The surface this binder covers on acetolactate synthase from Paracoccaceae is a patch of β-strand, bordered by a helix and several loops, with exposed aromatic side chains among charged ones. The binder is a 94-residue minibinder that lays its own sheet against this patch. All structures and outcomes here are computed predictions, and none comes from an experiment.

Target sequence, possibly a single domain of the enzyme: MRNTLIKTVALAGLATAPLLAEPLITVPSGQSVRFFEQRDEPESGITRLRFIAPDLASPLKRPSFEDLTLDLEALCLEFGLQKLPPNVRQPVQIIVSLSAQPIEFGIANPDVVQVFEAFSVENETCMLEMF

Starting binder: MIVKLPVDDIEKVIEVLRRLKEEYKKEGEGVKIKIVEDNPNEYSVRVRKSGHTIKFYLTKGPDGVVAEVFAPNDEDSKELARDFLKVLKEELKK

Folding the sequences together gives this model.
Amino acid sequence: MRNTLIKTVALAGLATAPLLAEPLITVPSGQSVRFFEQRDEPESGITRLRFIAPDLASPLKRPSFEDLTLDLEALCLEFGLQKLPPNVRQPVQIIVSLSAQPIEFGIANPDVVQVFEAFSVENETCMLEMF
Amino acid sequence: MIVKLPVDDIEKVIEVLRRLKEEYKKEGEGVKIKIVEDNPNEYSVRVRKSGHTIKFYLTKGPDGVVAEVFAPNDEDSKELARDFLKVLKEELKK
């Protein structure tokens, strides 16, 4: 009678651990970031890298304005440059986004916090597009 | 801070922002605007004045256009955000 719960717990444990697909990514703010998807438009020179950052949903946990900028820059430099498709048309642009939860590209969801920036690529570095 | 804009059409918001950008450039007002489109429903906008930079993330939602405002915590940056939103809202009502 008492051992039936042990079998149930073992099954639940197996289901949770092996399903995490993407590792946490280190960013300057220290918030939790995971890769979500890449969307390429190489004929337009655009590479989109989309990441999940759950702390954006919490005003108390959300990184500062300055730290969010640093996170986006670090993701461009550490991930974006090496993910550029072959034969991408010049000028190259990498768009890096963070969203509090997964959202479908191109579908409006104003209830989900999202931040993003566009970077130009020069000399193997990411440059925030100026004014 | 989350602000609902007085229009349903994000393309109208972007048109107004582009017009303001050109007017400030032409008149030498010292206000700079950068508009980044991720997709037709989502834009990032940076505004700089007098060394202060703020950001708006514009999203077209089912009930209209929403702006989420990100600004540094100093009083000049917060004033810039309030003043620019006031100008934007006034221009959208025209």

Each variant is built on the best design so far, called the parent, and compared with it.

The first variant changes glutamate 42 to glutamine, serine 44 to threonine and lysine 55 to isoleucine. In the binder's third strand, Glu42 hydrogen-bonds to target Gln114 and Ser44 to the backbone of target Phe116. Lys55, in the fourth, contacts target Phe65, Thr69 and Glu117. The variant scores far below the parent, with no reliably placed complex. Losing Lys55's salt bridge to Glu117 may matter, but the three effects can't be separated.

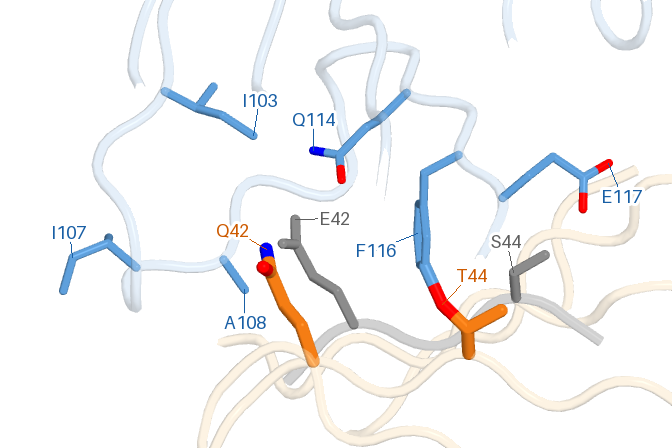
Glutamate 42 to glutamine and serine 44 to threonine near target Gln114 and Phe116, with old side chains gray, new ones orange and target residues blue. Dashes in these pictures mark polar contacts in a single prediction; the text goes by what most predictions agree on, which may be fewer bonds.

Binder Pro72 sits in a loop against Phe65 of the target helix. Changing proline 72 to lysine scores below the parent. The lysine forms a salt bridge with target Glu66 but leaves Phe65, so an exposed ion pair seems a poor trade for a rigid ring resting on an aromatic one.

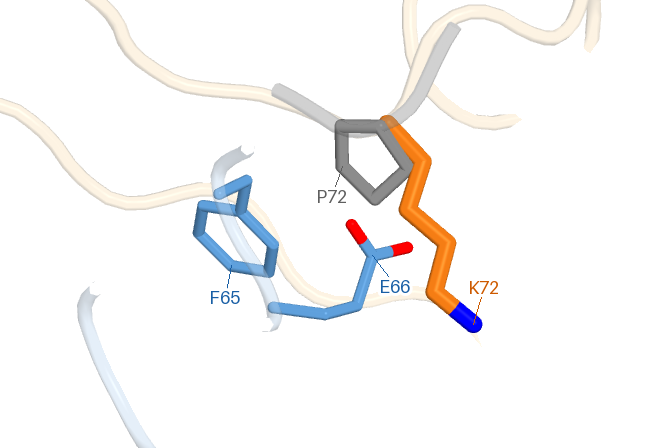
Proline 72 to lysine, with target Phe65 and Glu66.

Next come valine 36 to methionine, lysine 55 to glutamine and tyrosine 57 to leucine. Val36 lies on target Phe116 and Ala118, Lys55 pairs with target Glu117, and Tyr57 covers target Val115 and Phe116. This combination falls far below the parent, and again no trustworthy pose emerges. Both variants that remove the charge at binder position 55 end this way, though neither isolates it.

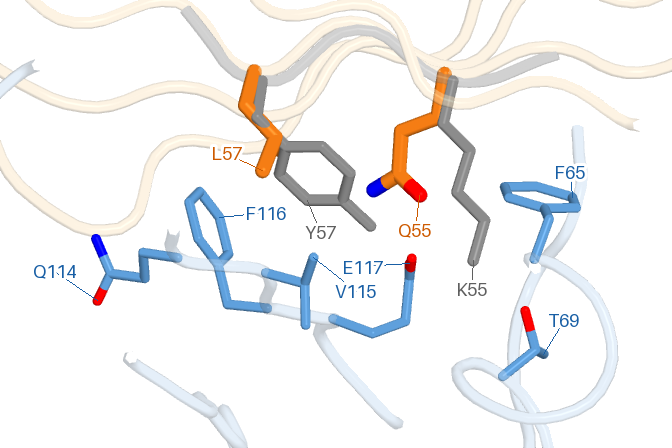
Lysine 55 to glutamine and tyrosine 57 to leucine, with target Phe65, Val115, Phe116 and Glu117.

Glutamate 37 to glutamine neutralizes a second-strand residue that only grazes target Ile95. It scores below the parent. The glutamine brushes target Arg48 as well, but such faint contacts don't explain the drop.

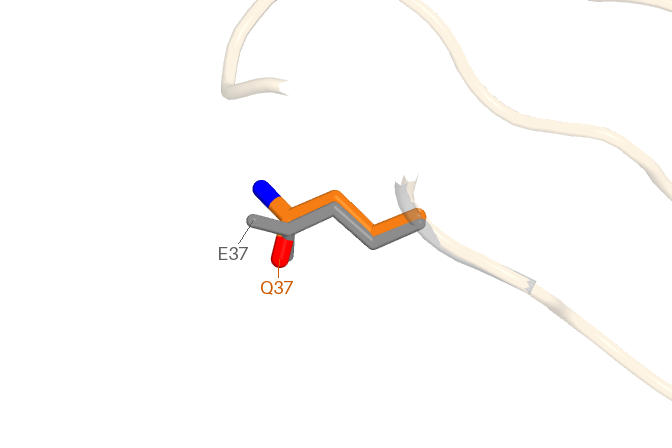
Glutamate 37 to glutamine, with no target residue close enough to draw.

Another variant combines lysine 32 to arginine, arginine 46 to glutamate and lysine 60 to leucine. Lys32 rests on target Phe131, and Lys60 skims target Ala108. Arg46 forms a salt bridge with target Glu117, hydrogen-bonds to the backbone of Glu129 and lies against Leu128 and Phe131. The score lands far below the parent's. Positions 32 and 60 keep their contacts, while Glu46 puts a negative charge beside target Glu117, and binder Lys34 switches its salt bridge from Glu129 to Glu117. Repulsion is the likeliest cause.

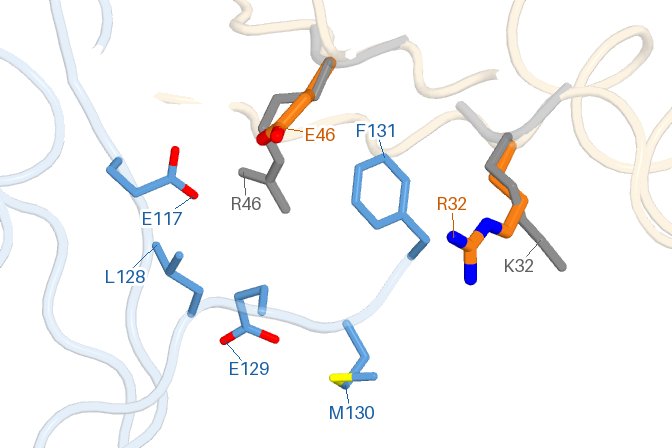
Arginine 46 to glutamate and lysine 32 to arginine, with target Glu117, Glu129 and Phe131.

Isoleucine 33 to valine trims a second-strand residue that hardly reaches target Phe131. This scores above the parent and is carried forward. The valine is just as peripheral, but binder Lys55 now lies against target Glu117 as well as pairing with it. The benefit may be indirect, through how the sheet settles.

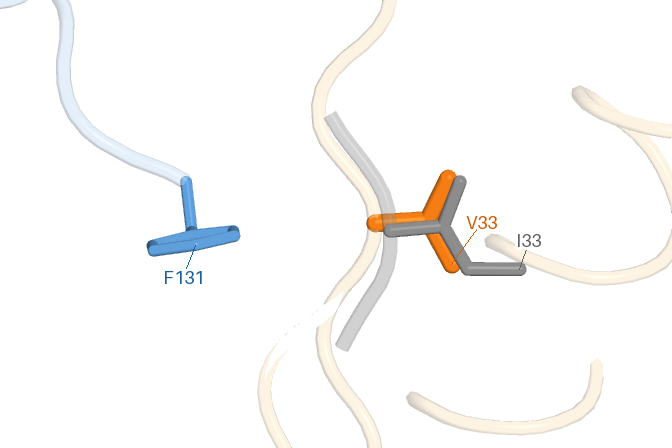
Isoleucine 33 to valine, with target Phe131.

Threonine 59 to isoleucine is paired with alanine 71 to isoleucine. Thr59 meets the target loop at Ala108 and Pro110, and Ala71 has marginal contact with target Phe65. Together they score far below the parent. Ile59 keeps its partners and Ile71 has no consistent one, while binder Glu42 loses Ala108, Val66 loses Pro110 and Lys55 fits less closely against Glu117. The added bulk may nudge the sheet out of position.

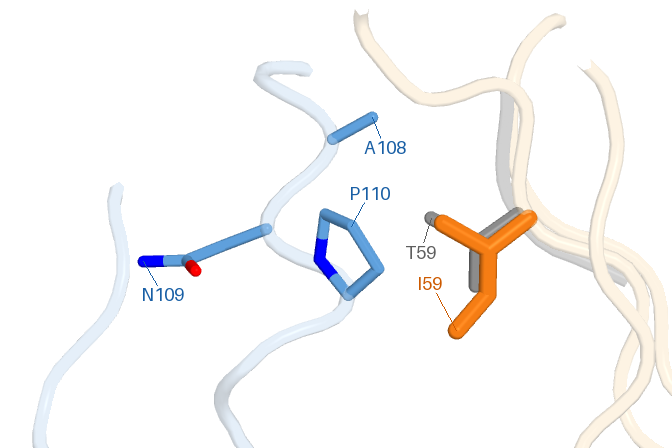
Threonine 59 to isoleucine, with target Ala108, Asn109 and Pro110.

At the end of the binder's second strand, Asn39 nestles against target Phe105 and Gly106. Asparagine 39 to histidine, on its own, scores far below the parent. The ring reaches the same residues, but hydrogen bonds disappear between binder Asn41 and target Gly106, Ser44 and target Phe116, and Lys55 and target Thr69. This corner probably lacks room for it.

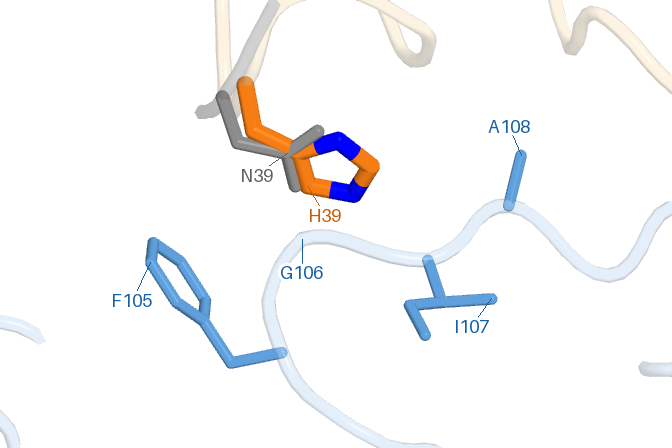
Asparagine 39 to histidine, with target Phe105, Gly106 and Ile107.

Arginine 46 to glutamine and glutamate 68 to isoleucine replace the binder's salt-bridge partners for target Glu117 and Arg62, respectively. The result is far below the parent. Gln46 still hydrogen-bonds to Glu117 but loses target Leu128 and the Glu129 backbone, and Ile68 keeps only target Val113. Together with the earlier glutamate, this suggests that position 46 needs arginine's charge and reach, although neither change was made alone.

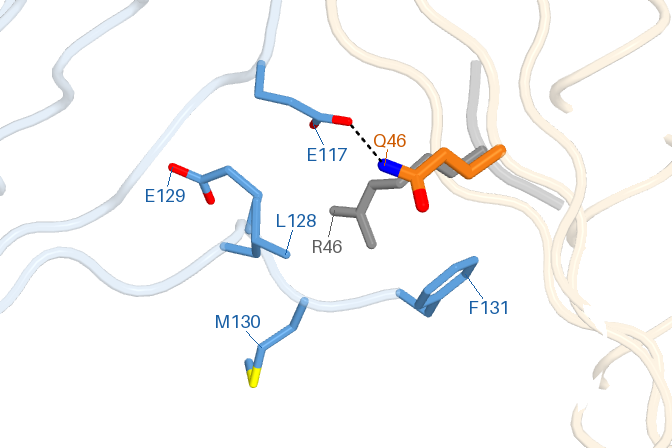
Arginine 46 to glutamine, with target Glu117, Leu128, Glu129 and Phe131.

The following variant takes valine 36 to isoleucine and glutamate 68 to arginine. In this parent Val36 contacts target Ala118, while Glu68, in the fifth strand, pairs with target Arg62 and touches Val113. It scores above the parent and replaces it. Ile36 spreads across target Phe116, Ala118 and Glu129, and Arg68 hydrogen-bonds to the backbone of target Pro110. Either gain could be what offsets the like charge now near Arg62 and the lost hydrogen bonds from binder Ser44 and Lys55. The Arg62 salt bridge, at least, appears dispensable.

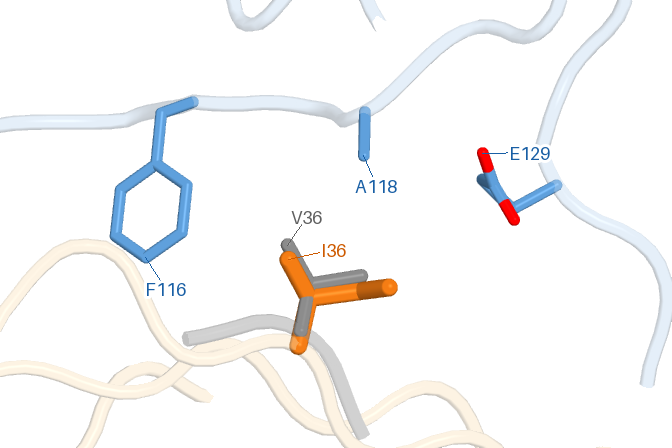
Valine 36 to isoleucine, with target Phe116, Ala118 and Glu129.

Lysine 32 to arginine returns, now with glycine 64 to serine. Lys32 leans on target Phe131, whereas Gly64 has no lasting target contact. The pair scores about level with the parent and is not kept. Arg32 holds Phe131, Ser64 stays clear of the target, and binder Pro62 slips off target Pro110 at no evident cost.

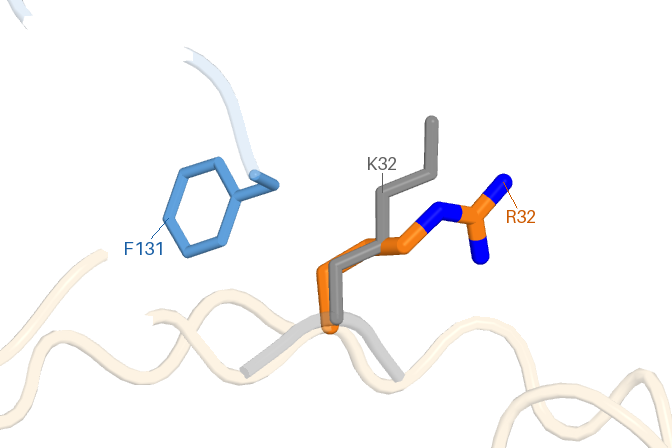
Lysine 32 to arginine, with target Phe131.

Lysine 32 to leucine removes the charge from that same Phe131 contact. The score is essentially unchanged, so the parent stays. Leucine also lies on the target's ring, suggesting that the hydrocarbon part of the side chain is enough here.

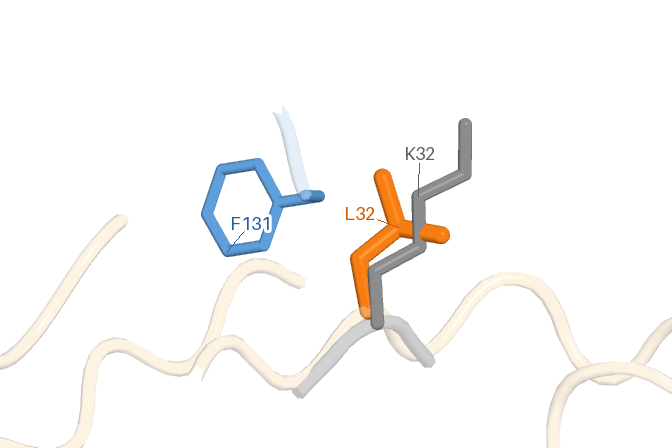
Lysine 32 to leucine, with target Phe131.

Alanine 71 to histidine enlarges a binder loop residue at the fringe of target Phe65. It roughly ties with the parent, which is retained. The histidine makes the same glancing contact, so its extra size seems to go unused.

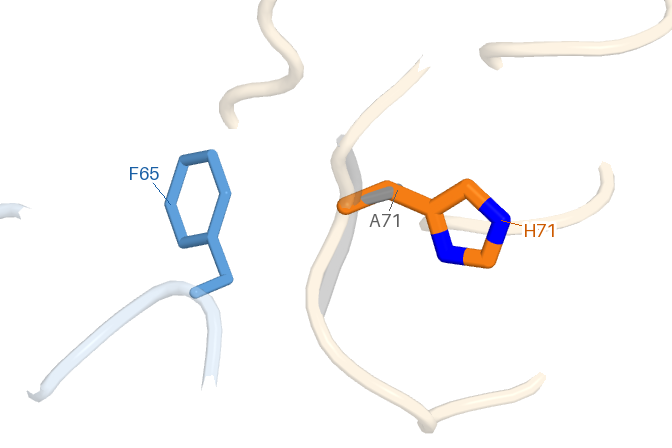
Alanine 71 to histidine, with target Phe65.

Tyrosine 43 to tryptophan, serine 44 to glycine and valine 66 to leucine arrive together. Tyr43 grazes target Phe116, Ser44 sits against it, and Val66 rests on target Pro110. This variant scores above the parent, and all three substitutions are carried forward. The new residues touch those partners only lightly, and binder Glu42 loses its hydrogen bond to target Gln114. However, binder Thr53 now meets target Phe65, and Lys55 closes on Glu117 again. The sheet may be seating differently, though no single substitution can take the credit.

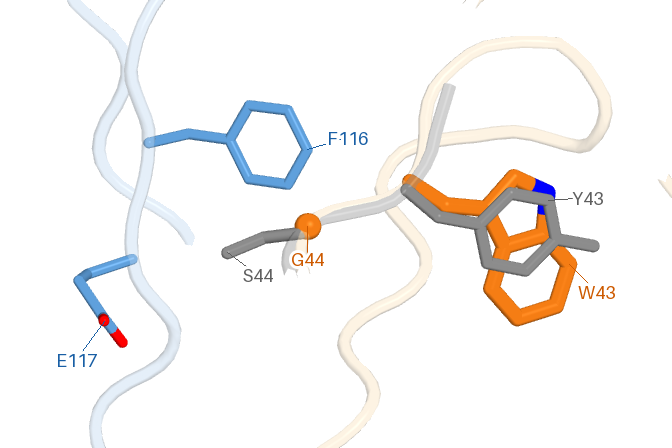
Serine 44 to glycine and tyrosine 43 to tryptophan, with target Phe116 and Glu117.

Lysine 34 to valine comes with glutamate 37 to leucine. Lys34 forms a salt bridge with target Glu129 and lies along Phe131, while Glu37 skims target Ile95. The pair scores below the parent. Val34 keeps only Phe131, and Leu37 remains peripheral. The missing salt bridge is a plausible cause, but replacing Glu37 alone has already proved costly once.

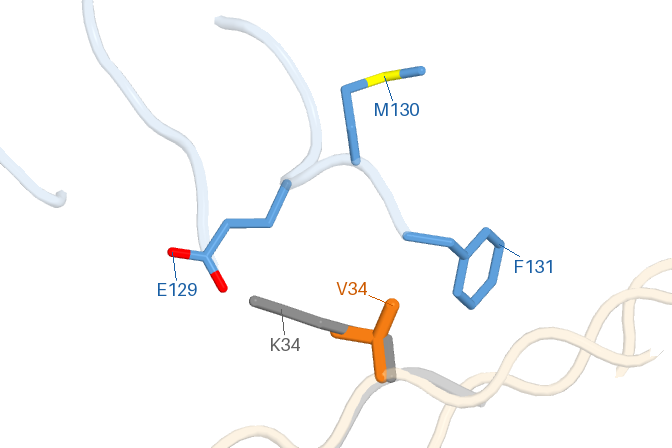
Lysine 34 to valine, with target Glu129, Met130 and Phe131.

Valine 33 to phenylalanine puts a ring where the binder only brushes target Phe131. It scores on a par with the parent and isn't adopted. The contact stays faint, and close packing against target Glu117 passes from binder Lys55 to Arg46. Small size alone, then, seems not to explain valine's earlier gain.

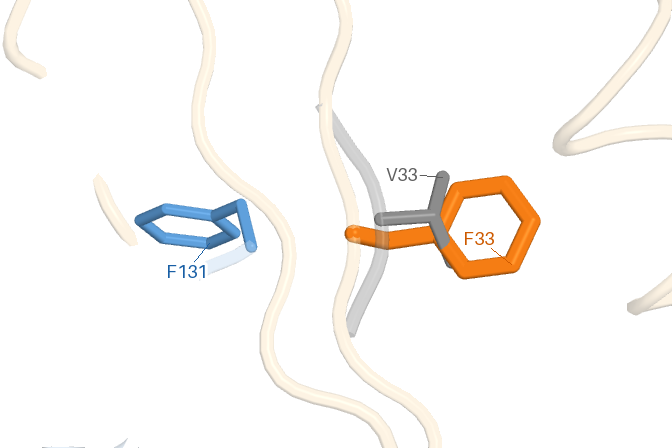
Valine 33 to phenylalanine, with target Phe131.

Glutamate 37 to lysine and alanine 71 to glutamine alter residues on the margins of target Ile95 and Phe65. There is little change in score, and the parent stands. Both contacts remain slight. Since even charge reversal is tolerated here, the earlier losses involving position 37 are hard to blame on its charge.

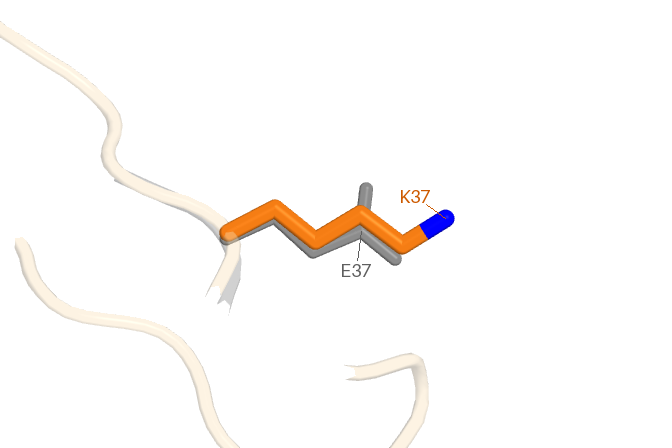
Glutamate 37 to lysine, with no target residue near enough to be shown.

Leucine 66 to tyrosine joins proline 72 to isoleucine. Leu66 just reaches target Pro110, and Pro72 lies against target Phe65. The variant comes in below the parent. That is despite fuller contact, with Tyr66 on Pro110 and Ile72 on both Phe65 and Glu66, although binder Lys55 loosens against target Glu117. Both replacements of Pro72 accompany a drop, which hints that proline helps shape the binder's loop.

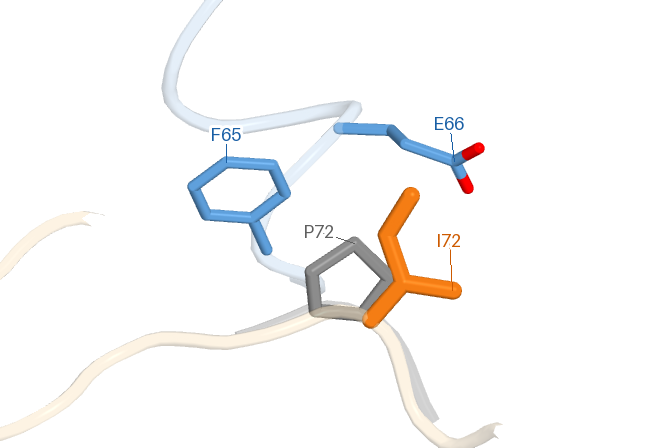
Proline 72 to isoleucine, with target Phe65 and Glu66.

Glycine 44 to alanine adds a methyl group where the binder scarcely meets target Phe116. It scores about the same as the parent and is not retained. The methyl settles against Phe116, and binder Lys55 gains a hydrogen bond to that residue's backbone, without a clear net benefit.

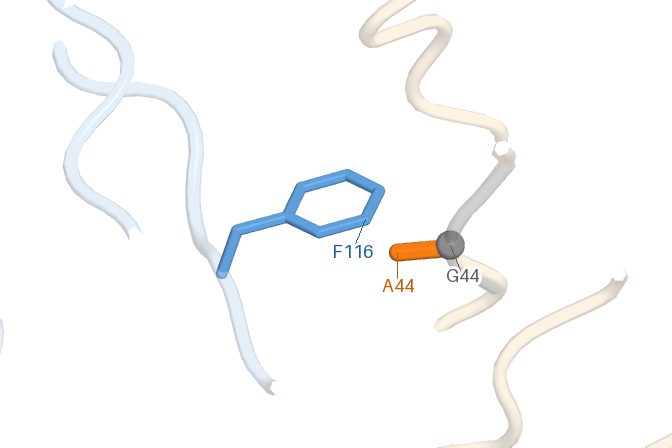
Glycine 44 to alanine, with target Phe116.

The best design overall carries isoleucine 33 to valine, valine 36 to isoleucine, tyrosine 43 to tryptophan, serine 44 to glycine, valine 66 to leucine and glutamate 68 to arginine. It scores far above the starting binder, and its interface is predicted with confidence.

Final binder: MIVKLPVDDIEKVIEVLRRLKEEYKKEGEGVKVKIIEDNPNEWGVRVRKSGHTIKFYLTKGPDGVLARVFAPNDEDSKELARDFLKVLKEELKK

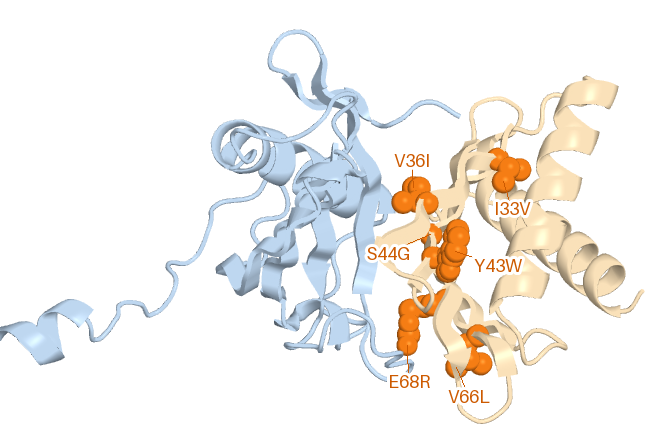
The final complex, with the target pale blue, the binder pale orange and side chains that differ from the start as orange spheres.

The predictions favor a binder that meets this target's acidic residues with long, positive side chains: Arg46 and Lys55 at target Glu117, and Lys34 at target Glu129. Every variant that replaces one of these scores lower, though always alongside other substitutions. Binder Asp38, never varied, supplies the opposite charge for target Arg48.

Around these, the modelled interface favors hydrophobic cover. Binder Ile36 and Tyr57 lie over target Phe116, and binder Phe70 and Pro72 over target Phe65, while lysine, arginine or leucine at binder position 32 serves for target Phe131. Along the target loop from Phe105 to Pro110, compact polar residues are favored, especially binder Asn39, along with Asn41 and probably Thr59. Binder Arg68 can reach that loop's backbone, and position 44 does well with glycine or alanine.

The predictions argue against a negative charge facing target Glu117, a bulky ring at binder position 39, and giving up binder Pro72. They also give little reason to enlarge fringe residues such as binder Ala71, or to assume that an added contact makes a better design.